# Shaping a minibinder for an Olsenella DUF4176 protein

The target is a DUF4176 domain-containing protein from Olsenella, and the sequence used here may be just one domain of it. The binder is an 88-residue helical miniprotein. All structures and binding effects described here are computed, and none are measured.

Target sequence: MGIGTTYLPIGSVVELKGGERPLMVAAVMARDGNSGRLWDYMGYPYPEGRRDVASDYFFDGDMIESLLHLGYFNDETMAFQSFLAEQEGEYRRQRKESRGEDRS

Starting binder: VKEEIKALKEMLEKYKNDEDFADYFLEEAQEVLEELKENGYIDEEIIEAFNEMMERVFIYKFNKKIGIETEDAESLIDYLLSELDELD

Computed backbone of the complex, before any changes:
Amino acid sequence: MGIGTTYLPIGSVVELKGGERPLMVAAVMARDGNSGRLWDYMGYPYPEGRRDVASDYFFDGDMIESLLHLGYFNDETMAFQSFLAEQEGEYRRQRKESRGEDRS
Amino acid sequence: VKEEIKALKEMLEKYKNDEDFADYFLEEAQEVLEELKENGYIDEEIIEAFNEMMERVFIYKFNKKIGIETEDAESLIDYLLSELDELD
Repeated sequence: MGIGTTYLPIGSVVELKGGERPLMVAAVMARDGNSGRLWDYMGYPYPEGRRDVASDYFFDGDMIESLLHLGYFNDETMAFQSFLAEQEGEYRRQRKESRGEDRS
Repeated sequence: VKEEIKALKEMLEKYKNDEDFADYFLEEAQEVLEELKENGYIDEEIIEAFNEMMERVFIYKFNKKIGIETEDAESLIDYLLSELDELD
């Protein structure tokens, strides 16, 4: 388990800093197909969910203001957290590249 | 399973003043669940209890990381020890 890194399980509901409505987490380490950028999360508006393709909201963990609900949690959740911890370093590097922050 | 629960309680007592106790608990509890699965599917009540404890610790850890209101560590540890006592 990586220290200081914890990804929310899908189905978690959050409020973002400055956001107008809650989002339900639907993916982690997600790529925005329009920009090619990687984000910590992708989510859908709560309560209506994904009504059309414009409903995909991408955000990072540091944009989260509060956790309203933790998604379904069982032993598979923790096993996936271990996998994500193993991927964290490479994901962070690729995320930087995807945003043009690491163009060497 | 009783030996693994006992070890987990001892770990909590040893590290209850360590700010990283939540990480230690999640890691150790996950190892216990993995061992139970390797020895065959066991009592569903025990697996469910572990998932509930781990879920509460996970929420504590996340809320503390993002700087929002969460229960204090002492209350969480008291809860965990009480739940483990019922399983032991």

The site combines the target's N-terminal loop, from Ile3 to Pro9, with a stretch from Ile64 to Ser82 that passes through strand, loop and helix. Hydrophobic side chains such as Leu8, Leu70, Phe73 and Met78 lie alongside polar ones, including Asp75. The binder meets this surface with its second and third helices. Each variant mutates the current lead, the best design so far, and is compared with it.

## 1. Positions 58, 59 and 65

Helix 3 receives valine in place of Phe58, threonine in place of Ile59 and tyrosine in place of Lys65. Computed binding goes down sharply.

In the starting design, Phe58 nestles among the target's Thr6, Leu8, Pro9, Leu70, Phe73, Met78 and Gln81. Ile59 rests on target Leu70, and Lys65 hydrogen-bonds to the backbone of target Gly4. The variant cannot be placed reliably. Lost hydrophobic bulk is a plausible cause, though the mutations cannot be judged separately.

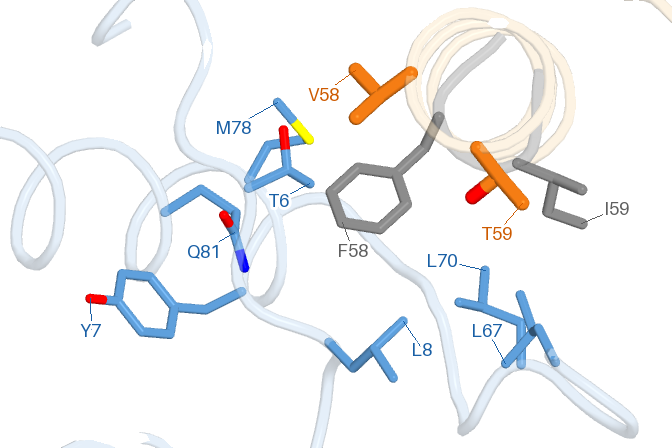
Valine in place of Phe58 and threonine in place of Ile59, overlaid on the earlier pose near target Leu8, Leu70 and Met78, with old side chains gray, new ones orange and target residues blue. Each close-up shows one of several predicted models, with close polar atoms joined by dashes; the text goes by what most predictions agree on, which may be fewer bonds.

## 2. Positions 23 and 55

Glutamate in place of Asp23 and asparagine in place of Glu55 give a far poorer predicted binder.

Asp23, on helix 2, only grazes the target's Ile3, while Glu55, on helix 3, lies against its Leu70 and Phe73. The shorter asparagine may cover that patch badly, but with no trustworthy model of the complex, this is a guess.

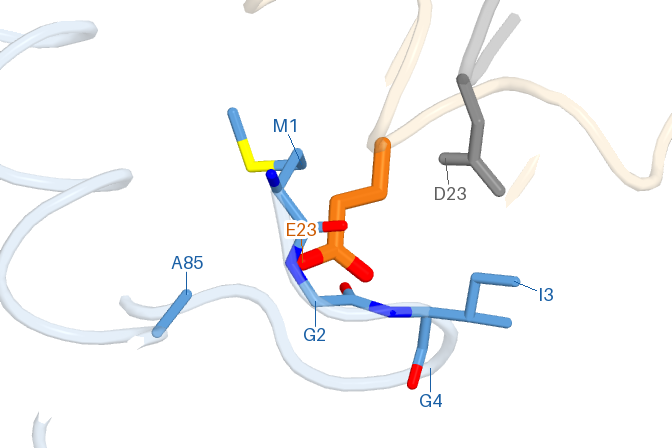
Glutamate in place of Asp23, overlaid on the earlier pose near target Met1, Ile3 and Gly4.

## 3. Positions 51, 55 and 68

This variant has isoleucine in place of Asn51, lysine in place of Glu55 and glutamate in place of Ile68. It is predicted to stabilize the complex and becomes the current lead.

On helix 3, Asn51 touches the target's Asn74 and hydrogen-bonds to the backbone of its Asp75. Isoleucine gives up that bond but packs on both residues and on target Phe73. Lys55 keeps glutamate's contacts, and Glu68, in a loop, only skims the target's strand. Elsewhere, Phe58 loses target Met78 and Lys65 loses its backbone bond. Better cover for Phe73 may explain the gain, but no mutation is tested alone.

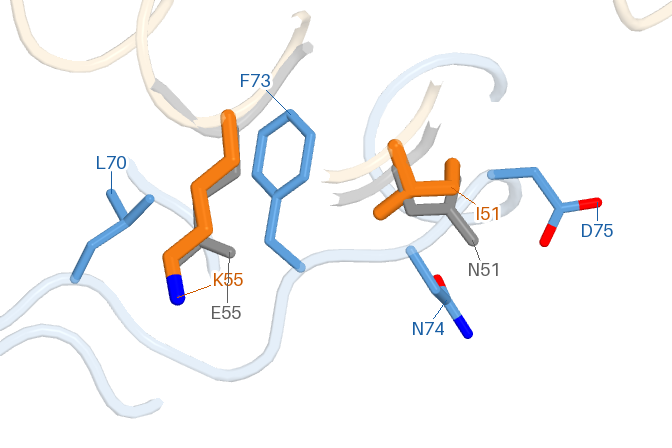
Isoleucine in place of Asn51 and lysine in place of Glu55, beside target Leu70, Phe73, Asn74 and Asp75.

## 4. Positions 55 and 65

With valine in place of Lys55 and histidine in place of Lys65, the design is inferior by the score.

Valine still touches the target's Phe73 but no longer its Leu70. His65 settles against target Ile3, whereas lysine merely brushes the N-terminal loop. Together with the asparagine variant, this suggests that position 55 needs length, which both glutamate and lysine supply through their methylene groups.

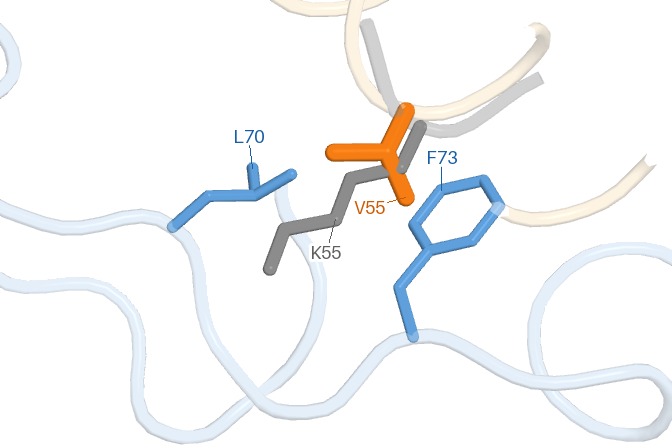
Valine in place of Lys55, next to target Leu70 and Phe73.

## 5. Positions 26 and 61

Alanine in place of Leu26 and alanine in place of Lys61 are together predicted to destabilize the complex severely.

In the lead, Leu26 on helix 2 leans on the target's Met78, and Lys61 on helix 3 hydrogen-bonds to its Thr6. Alanine is too short to do either job well, and no dependable pose emerges. Either loss could be responsible.

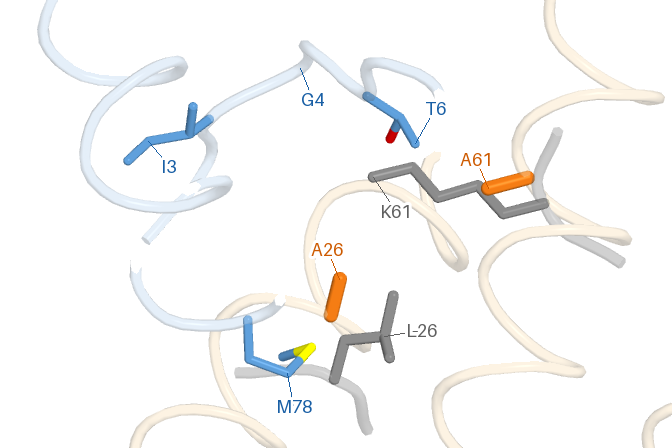
Alanine in place of Leu26 and of Lys61, with target Ile3, Gly4, Thr6 and Met78.

## 6. Positions 1 and 30

Proline in place of Val1 and phenylalanine in place of Gln30 make computed binding go up. Both are carried forward in the new lead.

Position 1 has no lasting contact with the target in either form. On helix 2, Gln30 touches the target's Met78 and hydrogen-bonds to its backbone and to target Ser82. Phenylalanine trades those bonds for nonpolar packing on target Met78 and Ala79, a natural fit for a ring. Lys61 also gains packing on target Thr6, and Glu68 on target Ser66. Phe30 is the likelier contributor, although it is not isolated.

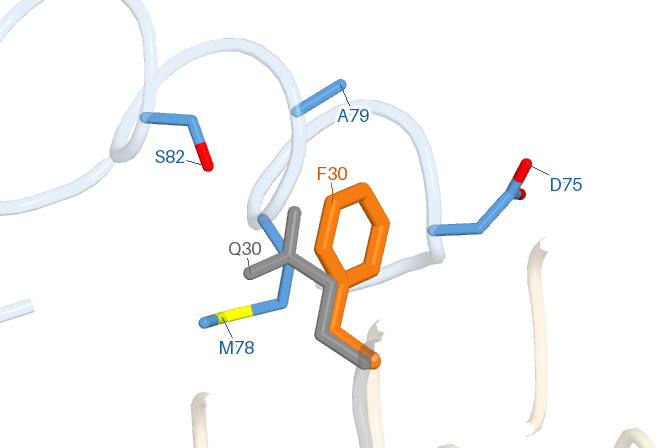
Phenylalanine in place of Gln30, near target Asp75, Met78, Ala79 and Ser82.

## 7. Positions 58, 62 and 65

Helix 3 now takes tryptophan in place of Phe58, tyrosine in place of Phe62 and arginine in place of Lys65. The result is expected to be a much weaker binder.

Trp58 reaches along the target's N-terminal loop and bonds to the backbone of its Gly4, but loses its Thr6 and Gln81. Tyr62 keeps target Leu8 and Leu67 while losing Thr6 and Ile64, and Arg65 moves onto target Thr6. Meanwhile, binder Met54, Lys61 and Ile66 all give up packing. The bulkier side chains may disturb the fit of the whole helix.

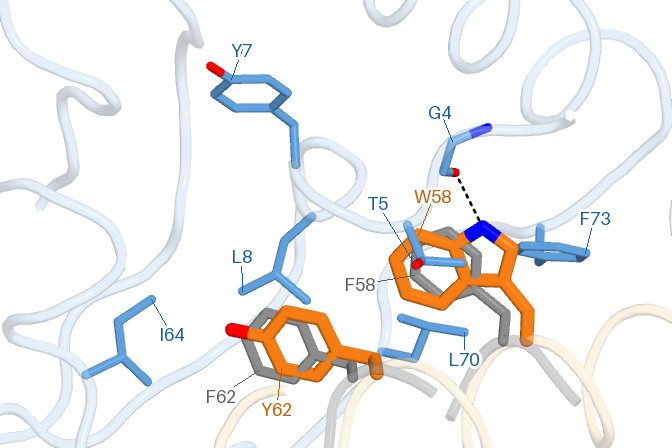
Tryptophan in place of Phe58 and tyrosine in place of Phe62, among target Gly4, Leu8, Ile64, Leu70 and Phe73.

## 8. Position 63

Lysine in place of Asn63 yields a better predicted binder, which takes over as the current lead.

Both side chains, on helix 3, barely reach the target's Leu67. Nearby, Glu68 gains a hydrogen bond to that leucine's backbone, while Lys61 loses its packing on target Thr6. The benefit belongs to this one mutation but seems indirect, and its own contacts do not explain it.

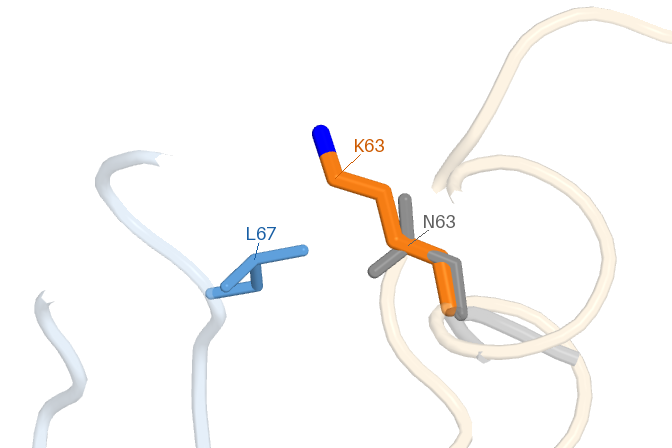
Lysine in place of Asn63, near target Leu67.

## 9. Position 27

Aspartate in place of Glu27 leaves computed binding essentially unchanged, and the lead stays as it is.

Glutamate, on helix 2, just grazes the target's Ile3. The shorter aspartate keeps the charge and loses the contact, which apparently contributes little.

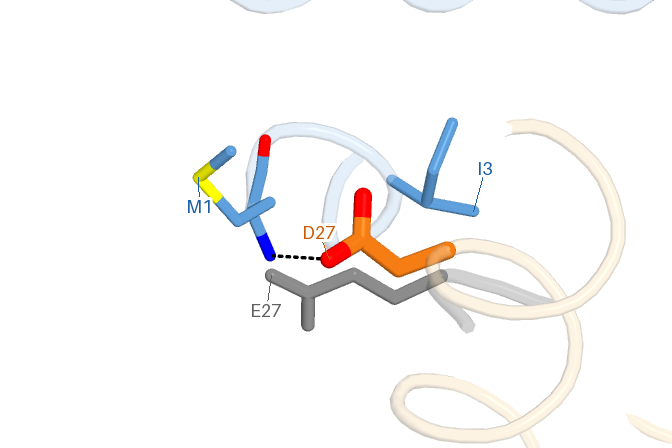
Aspartate in place of Glu27, near target Met1 and Ile3.

## 10. Positions 37 and 62

With asparagine in place of Lys37 and glutamate in place of Phe62, computed binding goes down steeply.

In the lead, Lys37 on helix 2 forms a salt bridge with the target's Asp75, and Phe62 covers its Thr6, Leu8, Ile64 and Leu67. The variant docks differently, with Asn37 at target His69 and Leu70 and Glu62 making no stable contact. Removing the charge pair and offering a carboxylate to a greasy patch could each undermine the original pose.

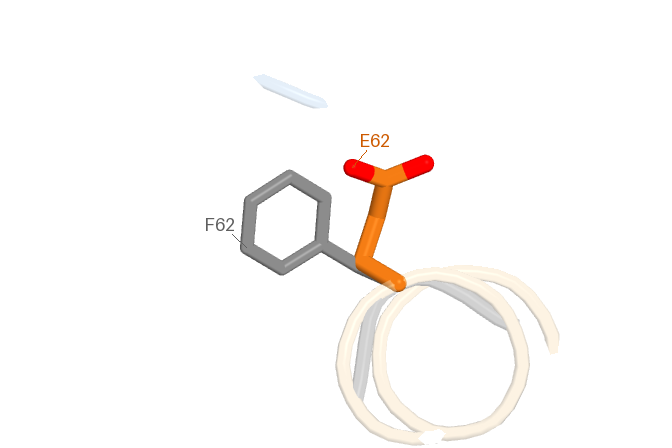
Glutamate in place of Phe62, with the old binder overlaid on the new pose and no target residue close enough to draw.

## 11. Positions 23 and 58

Threonine in place of Asp23 and leucine in place of Phe58 make a poorer predicted binder.

Thr23 loosens the contact that aspartate now makes with the target's Ile3. Leu58 retains target Thr6, Leu70 and Phe73 but misses Pro9 and Gln81, and Phe62 slips off target Thr6. New packing by Glu27 and Phe30 does not compensate. Leucine probably underfills the space that phenylalanine occupies.

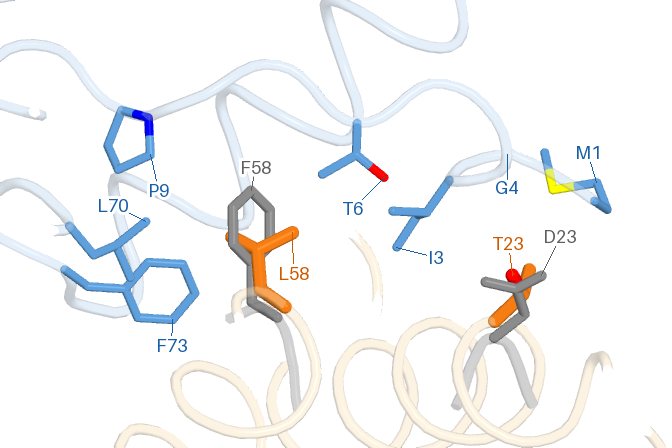
Threonine in place of Asp23 and leucine in place of Phe58, with target Ile3, Thr6, Pro9, Leu70 and Phe73.

## 12. Position 62

Valine in place of Phe62 is about level with the lead by the score and is not kept.

Valine holds on to the target's Leu8 and Leu67 but loses its Thr6 and Ile64. The binder's Ile66 picks up Ile64, perhaps making up the difference, while its Glu34 comes near the like-charged target Asp75. A ring is evidently not essential here.

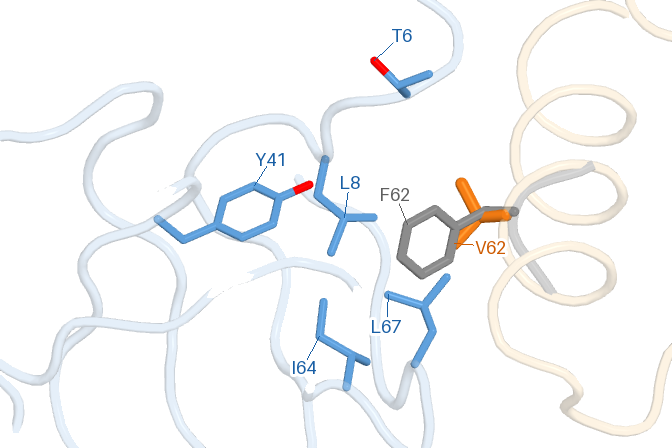
Valine in place of Phe62, near target Thr6, Leu8, Ile64 and Leu67.

## 13. Positions 26, 37 and 61

Histidine in place of Leu26, leucine in place of Lys37 and glutamate in place of Lys61 are predicted to destabilize the complex greatly.

The salt bridge to the target's Asp75 and the hydrogen bond to its Thr6 both disappear, as does Leu26's light touch on its Met78. The binder shifts, leaving Glu61 grazing target Met78, and Met54 and Phe62 lose packing. The lysines may help hold the binder in register, though neither is changed alone.

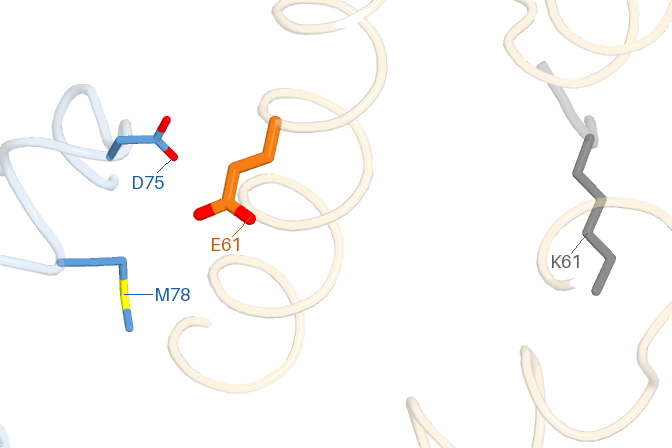
Glutamate in place of Lys61, with the old binder overlaid on the new pose near target Asp75 and Met78.

## 14. Position 51

Tyrosine in place of Ile51 is expected to give a weaker binder.

Tyrosine hydrogen-bonds to both the backbone and side chain of the target's Asp75, and Ile59 gains target Leu67. However, position 51 loses target Phe73, as with the original asparagine. Covering that ring seems to be worth more than polar bonds here.

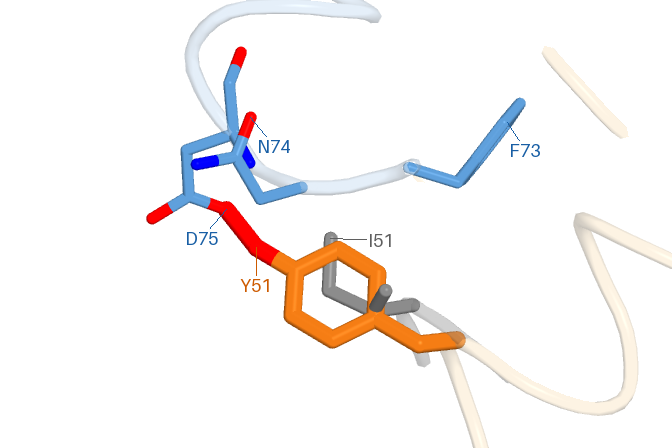
Tyrosine in place of Ile51, beside target Phe73, Asn74 and Asp75.

## 15. Position 30

With tryptophan in place of Phe30, computed binding holds roughly steady, so phenylalanine stays.

The larger ring keeps the target's Met78 and Ala79 and extends to its Ile3 and Asp75. There appears to be room for it, but the added contact brings no clear predicted gain.

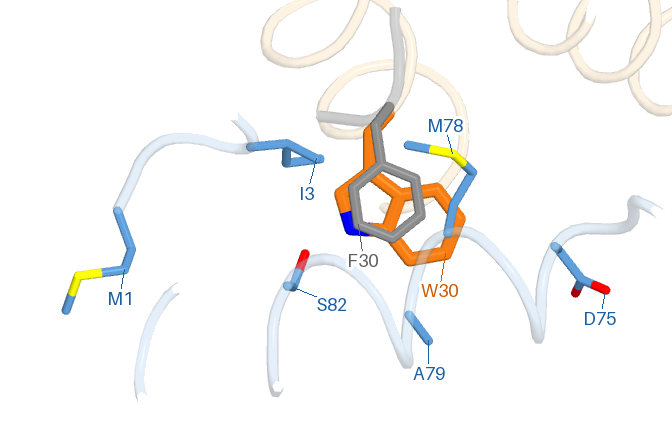
Tryptophan in place of Phe30, among target Ile3, Asp75, Met78 and Ala79.

## 16. Positions 30 and 62

Arginine in place of Phe30 and leucine in place of Phe62 produce a design that is inferior by the score.

Arg30 keeps the target's Met78 and hydrogen-bonds to its Ser82, much like the original glutamine, but loses its Ala79. Leu62 gives up target Ile64, and the binder's Ile66 moves from target Ser66 to Ile64 and Glu65. Since valine is tolerated at 62, losing the ring at 30 is the likelier cause.

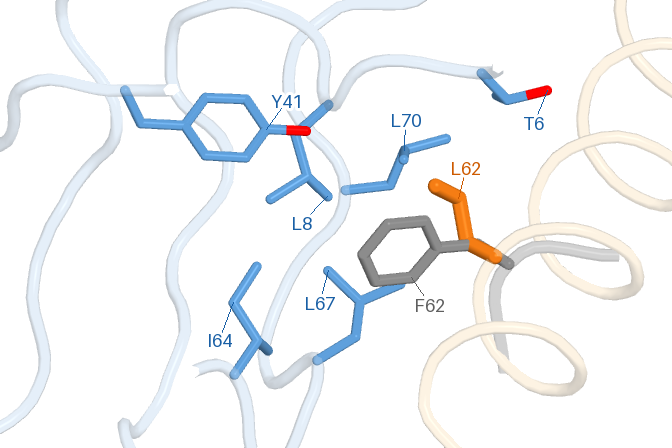
Leucine in place of Phe62, near target Thr6, Leu8, Ile64 and Leu67.

## What this target wants

The best design is variant 8, which carries Pro1, Phe30, Ile51, Lys55, Lys63 and Glu68. It is a far better predicted binder than the start, with a confidently modelled interface.

Final binder: PKEEIKALKEMLEKYKNDEDFADYFLEEAFEVLEELKENGYIDEEIIEAFIEMMKRVFIYKFKKKIGEETEDAESLIDYLLSELDELD

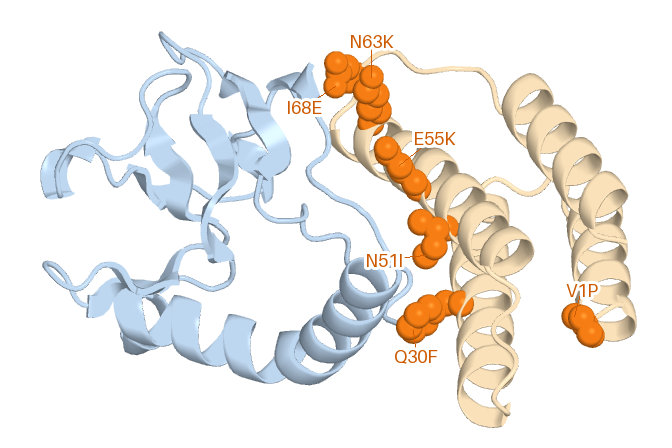
The final complex, with the target pale blue, the binder pale orange and the side chains that differ from the start as orange spheres.

The predictions favor a hydrophobic face on helix 3 centered on Phe58, with Ile51, Met54, a long side chain at 55 and Ile59 helping to cover the target's Leu70 and Phe73. Position 62 suits a nonpolar residue, phenylalanine or valine, against target Leu8 and Leu67, and position 30 suits an aromatic ring over target Met78 and Ala79. The predictions also favor lysine at 63 and, on evidence from combined mutations only, keeping Leu26 along with Lys37 for target Asp75 and Lys61 for target Thr6.

Changes to avoid, with the same caution where mutations come together, are resizing Phe58, shortening position 55, putting a charge at 62, and trading nonpolar packing at 30 or 51 for hydrogen bonds.